Fitting a minibinder to a mixed hydrophobic and charged surface

How do you cover an oily patch of protein when charged side chains lie all around it? Burying leucines, isoleucines, prolines and a phenylalanine is favorable, but taking water away from neighboring lysines and carboxylates is costly unless they find partners. This site on the bacterial UPF0301 protein CBB66_04070 poses that problem for a helical binder of 68 residues.

Here is the target: MKKLSNNFLIPMPHVNDPIFKQSLIYVCSHDNDGAMGLIINKPISDSKLKEEADSILKETHLHQISPKPNVYFGGPVDLNMGIILHPLDYISKKTIKISKHIGVTSDSKILKDIVTGNGPSMFRLSIGYAGWSNGQLEDEFENGDWLIAPSNPEIIFNMPDEKKWNYINNKLGIDINQFSGHGGFA

And here is the starting binder: MMLKHVDKLIKKNSIEAGRFAFFLLVLGYAESDDPKQKKEIKKYIKKAGKILGSLYKKLYKLFSSILN

Predicted structure:
């Protein structure tokens, strides 16, 4: 199976897990030991969870940024971990390059650099990540759980989050009405 | 997937893991449209609550608009 870094994963409609259904996942790494991805279309800053997002911004000092950044639920693993997805106009010793355009950094230095005006031109703050152990993503593909789509920085950084899911699914030609027993329509 | 990860967190039997389990369960509850799934998630919230002790009441109150 081809390695999937720098692609989107899209759950098929039969995936009814409440935190992954209708999620758009950006694959940050995929090797023989497993995979790591970030959900990119689920801000926790919406009205139901706004207090949690505000608390996270205060803890990271990013509440000082104008306009106020969103906080994203990146996945269920390591929820105490803040992960910054950003263009490679910023690179630190801790930056993991995902493509020639995009990296992830998860240390206190990038937070300080953002606040002082020395950070990347744009960024996305996630808490937690989606993780797959050795062979797990490959098995889930064989079970028909995921589709793959090419990514690009414009979809990640500039497209409104609420439009990302339908945009990618329409581009792939997926008709979610095929799975009427799973309780959802696009 | 979520409930498998919640089970791992509950097995750690620590306040930090209990807080993370509670957060995931609240998020799953808010995102679910299935009454059976919501009922199952509430059972797990009670399990996480046993780990959280007195913190459980504070967290439940904080998210009561979602859980009620």
């Amino acid at each position: 199976m081809k390695k999937l870094s720098n692609n989107f994963l899209i759950p098929m409609p039969h995936v009814n897990d409440p935190i992954f259904k209708q999620s758009l996942i950006y694959v940050c790494s995929h090797d023989n030991d497993g995979a790591m991805g970030l959900i990119i279309n689920k801000p926790i800053s919406d009205s139901k969870l706004k207090e949690e997002a505000d608390s996270i911004l205060k803890e990271t000092h990013l509440h000082q940024i104008s306009p106020k950044p969103n906080v994203y639920f990146g996945g269920p693993v390591d929820l105490n971990m803040g992960i910054i997805l950003h263009p490679l106009d910023y690179i630190s010793k801790k930056t993991i390059k995902i493509s020639k355009h995009i990296g992830v950094t998860s240390d206190s230095k990038i937070l300080k650099d953002i606040v002082t005006g020395n950070g990347p031109s744009m960024f996305r703050l996630s808490i937690g990540y989606a993780g797959w152990s050795n062979g797990q993503l490959e098995d889930e593909f064989e079970n028909g759980d995921w589709l793959i789509a090419p990514s690009n920085p414009e979809i990640i950084f500039n497209m409104p989050d609420e439009k990302k899911w339908n945009y990618i699914n329409n581009k792939l030609g997926i008709d979610i009405n095929q799975f009427s027993g799973h309780g959802g329509f696009a | 997937m979520m409930l498998k990860h919640v089970d791992k967190l509950i097995k750690k039997n620590s306040i930090e893991a209990g807080r993370f389990a509670f957060f995931l369960l609240v998020l799953g509850y808010a995102e679910s449209d299935d009454p059976k799934q919501k009922k199952e998630i509430k059972k797990y919230i009670k399990k996480a609550g046993k780990i959280l002790g007195s913190l459980y009441k504070k967290l439940y109150k904080l998210f009561s608009s979602i859980l009620n």

Every structure and effect on binding here is a computed estimate, presumably reasonable but never measured.

What happens to binding in the Y60M mutant? It likely stays put. Neither tyrosine nor methionine at this spot in the binder's fourth helix keeps a contact with the target, and the starting design remains the current lead.

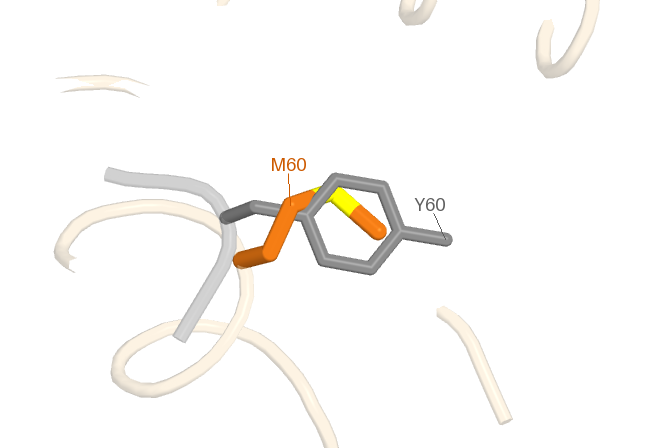
The Y60M swap, with the old side chain gray and the new one orange; target residues, otherwise blue, are too distant to appear. Dashes in these pictures mark polar contacts in a single prediction; only those that persist from model to model count as bonds in the text.

How does G28S compare with the current lead in affinity? It is predicted to fall far short. G28, in the binder's second helix, just grazes target P18 and I19, and with serine no reliable binding pose emerges. Perhaps there is no room for even a small side chain.

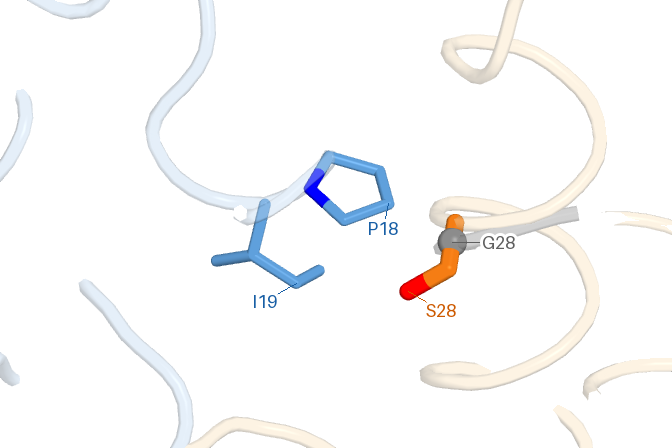
The G28S swap beside target P18 and I19.

If A30K goes into the binder, is the complex more or less stable? Much more stable, by prediction. The alanine in helix 2 has no lasting contact, whereas lysine lies against target L49, presumably using the hydrocarbon stretch of its long side chain.

Other contacts shift too. Binder R19 gains a salt bridge to target E52, binder F20 meets target I56, and binder F23 trades target L79 for L49, while binder I66 leaves target K48. The benefit may come from this wider resettling. A30K is carried forward in the current lead.

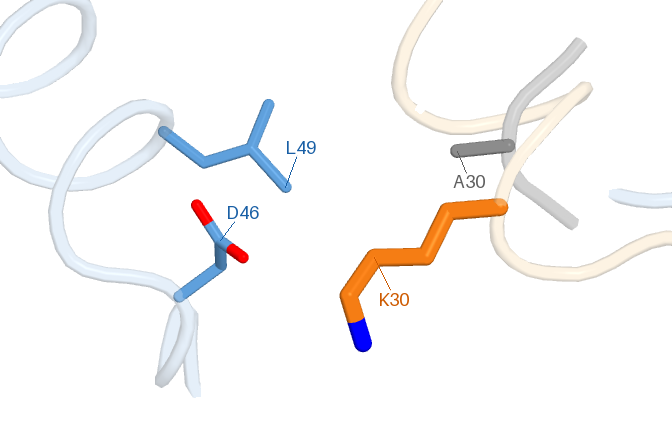
The A30K swap with target D46 and L49.

What should we expect of L59V? Binding is likely to be badly impaired. Leucine in helix 4 only brushes target E52, and valine loses that touch. Elsewhere the binder gains some packing and loses some, and its H5 gives up a hydrogen bond to the backbone of target P76. Valine branches close to the backbone and suits helices poorly, so it may disturb the binder's own structure.

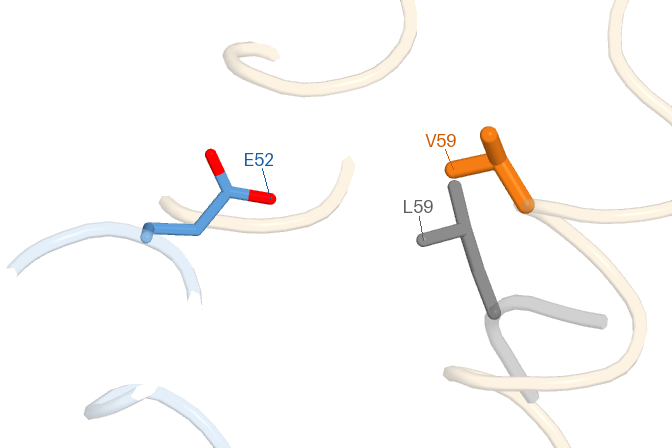
The L59V swap with target E52.

Which way does affinity move with E16H, I41W and F63E together? Sharply downward, in the prediction, with no dependable pose. In the current lead, binder E16 sits near the like charge of target E59, binder I41 in helix 3 skims target P18, and binder F63 in helix 4 rests on target K48 and L49. Putting a charge against that leucine, or a bulky ring by the proline, could hurt, but we cannot separate the swaps.

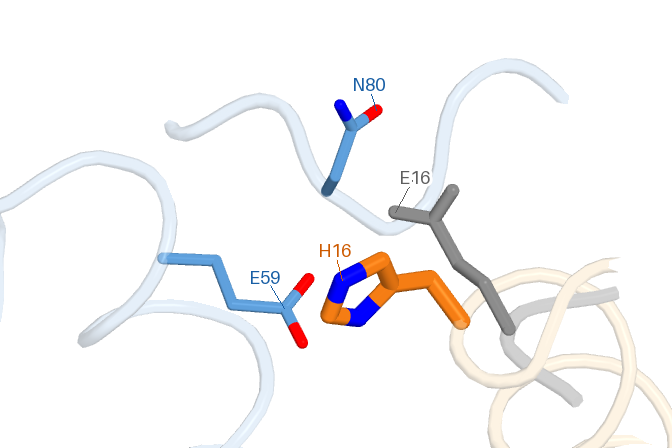
The E16H swap, with the mutant laid onto the earlier design's pose, near target E59 and N80.

Does F23I strengthen or weaken the complex? It is expected to weaken it. From helix 2, the phenylalanine ring reaches target L49, E52, I56, F73 and I127, while isoleucine only grazes E52 and I56. Being hydrophobic is apparently not enough without the size and shape to fill this hollow.

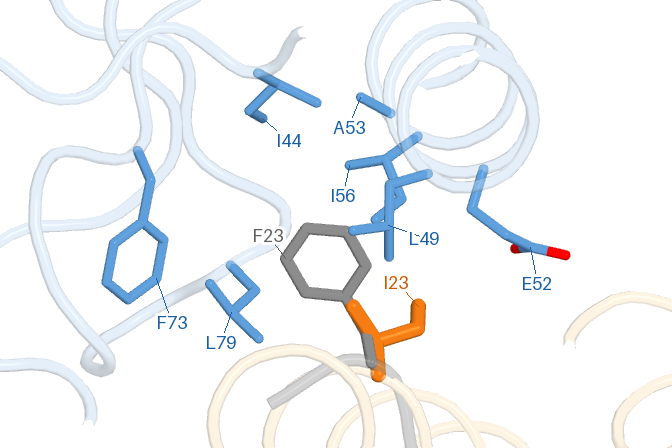
The F23I swap among target I44, L49, E52, A53, I56, F73 and L79.

What happens to binding with R19Y, I41W and L62Y? It likely drops steeply, and the binder's placement becomes uncertain. Tyrosine cannot replace the salt bridge from binder R19 to target E52. The other swaps enlarge residues that touch target P18 and K48, respectively, so crowding may also contribute.

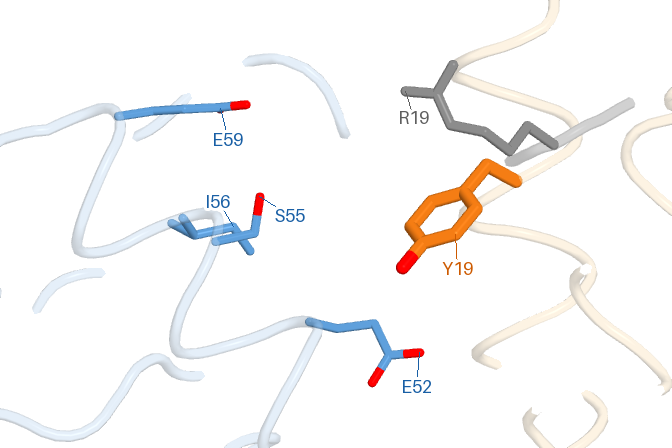
The R19Y swap with target E52, S55, I56 and E59.

How does Q37E measure up to the current lead? Its predicted affinity is far lower, with no trustworthy pose. Glutamine in helix 3 lies against target P18 and hydrogen bonds to the backbone of target N16. Glutamate has nearly the same shape, but it is charged and cannot donate a hydrogen bond, which probably explains the loss.

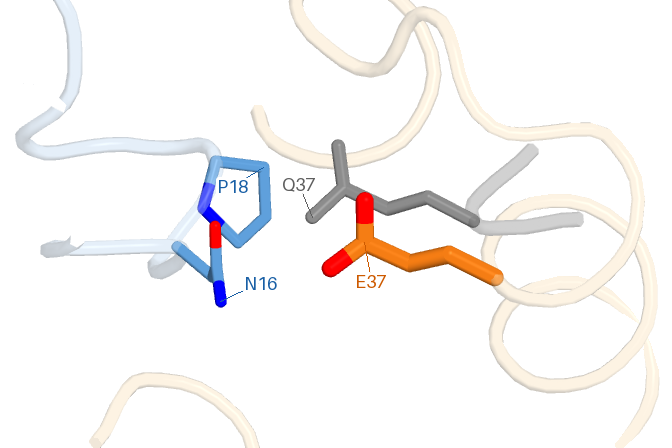
The Q37E swap with target N16 and P18.

Would L59H make the complex more or less stable? It is modelled as about equally stable, so the current lead stands. Histidine, like valine, loses the light touch on target E52. That contact therefore seems dispensable, and valine's trouble more plausibly lies in its shape.

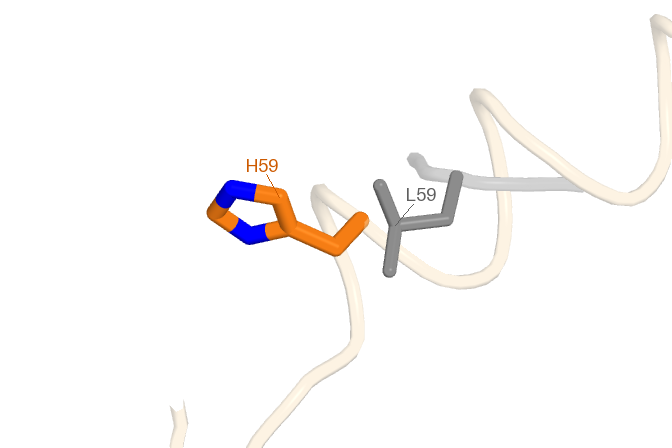
The L59H swap, with the old binder laid onto the new pose and no target residue near enough to draw.

What is the expected outcome of I66L? Binding is likely impaired. Both isomers, near the end of helix 4, sit against target L49, so the contacts do not explain the difference.

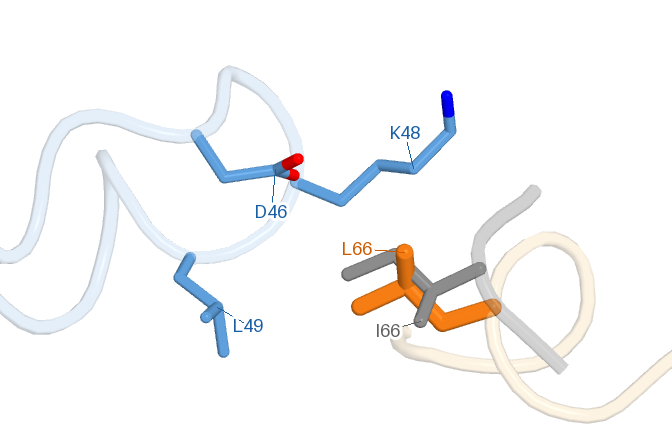
The I66L swap with target D46, K48 and L49.

In which direction does S32I move affinity? Far downward, the prediction says. This binder loop serine lightly touches target P18 and K21, and the mutant finds no convincing way to dock. A larger, branched side chain may crowd the target or distort the turn.

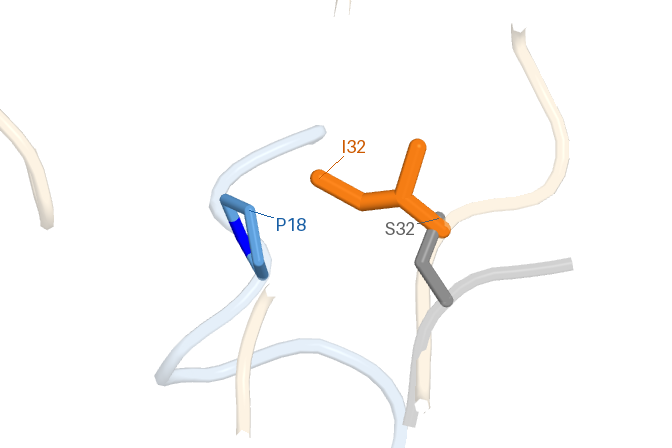
The S32I swap beside target P18.

Does I66M strengthen the complex or weaken it? It is predicted to do neither, and we keep isoleucine. Methionine holds on to target L49 and also reaches D46, so an added contact need not bring a gain.

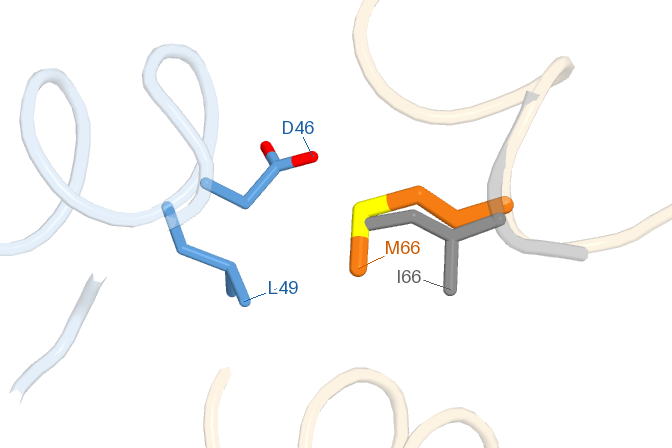
The I66M swap with target D46 and L49.

What becomes of binding in the R19H mutant? It likely goes down a long way, leaving no reliable pose. Histidine is shorter than arginine and mostly neutral, a poor partner for target E52. This swap comes alone, so it points more directly to the value of that salt bridge, and it agrees with the mutant containing R19Y.

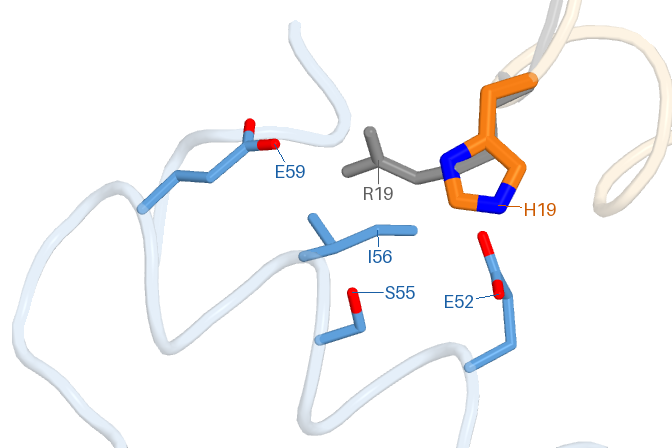
The R19H swap, with the mutant laid onto the earlier design's pose, near target E52, S55, I56 and E59.

How does a mutant with F20Q, E31W and K43E compare with the current lead? It is predicted to outperform it. In helix 2, binder F20 lies on target I56, L79 and N80; glutamine keeps only L79 but adds a hydrogen bond to its backbone. Binder E31 touches target P18 and pairs with K42; tryptophan instead spreads over target I19, K42 and F73, exchanging a salt bridge for broad packing. Binder position 43, in helix 3, has no steady contact either way.

Nearby, binder L24 shifts from target L79 to I19, and binder L27 from target I19 to L49. The new hydrogen bond and ring are both plausible contributors, though neither is tested alone. All three swaps enter the current lead.

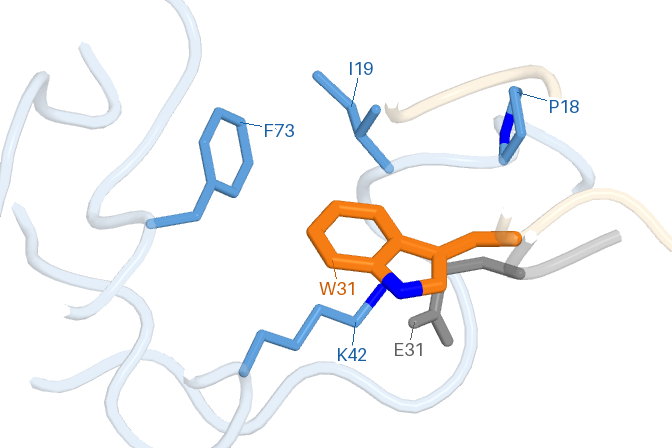
The E31W swap with target P18, I19, K42 and F73.

With S65E in the binder, is the complex more or less stable? More stable, as computed, and the swap is kept. Serine in helix 4 rests against target K48, while glutamate only brushes it, and binder L24 returns from target I19 to L79. Attraction between the opposite charges may help, although no salt bridge appears.

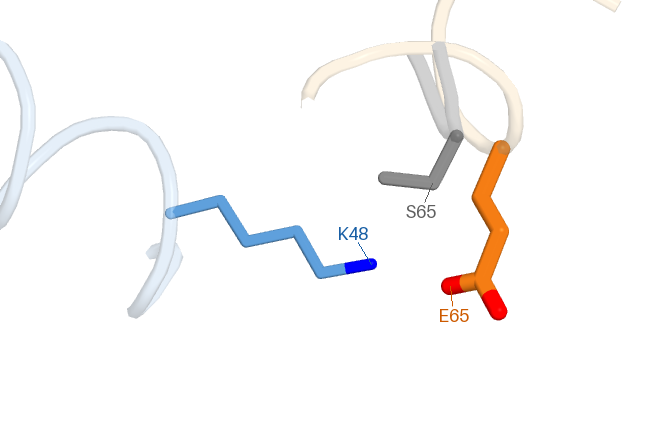
The S65E swap beside target K48.

The best design overall carries F20Q, A30K, E31W, K43E and S65E, and is predicted to bind far better than the start, with a confidently modelled interface.

Its sequence is: MMLKHVDKLIKKNSIEAGRQAFFLLVLGYKWSDDPKQKKEIKEYIKKAGKILGSLYKKLYKLFSEILN

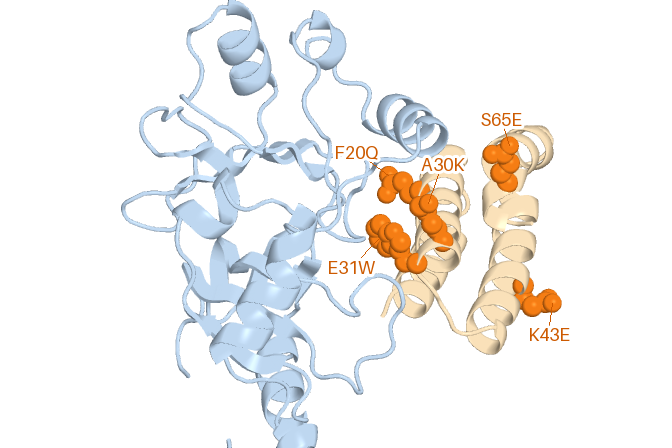
The whole final complex, with the target pale blue, the binder pale orange and the side chains that differ from the start as orange spheres.

So what does this target want? The predictions favor a second helix that covers target L49, F73 and L79, with a large aromatic ring at binder position 23, leucines at 24 and 27, and lysine's long chain at 30. They also favor Q20 and W31, judged as a group with E43. Around that center they favor complementary polar groups: binder R19 for target E52, binder Q37 for the backbone of target N16, and binder E65 near target K48.

The modelled interface also uses binder M1, M2 and H5 against the target's loops, salt bridges from binder E16 and D33 to target K58 and K21, and binder L62, F63 and I66 over target K48 and L49. Of these binder positions, only 66 is probed alone, and it accepts methionine better than leucine.

The predictions argue against adding bulk at binder positions 28 and 32 beside target P18, shrinking the side chain at 23, removing the charge at 19, turning the amide at 37 into an acid, or placing valine at 59.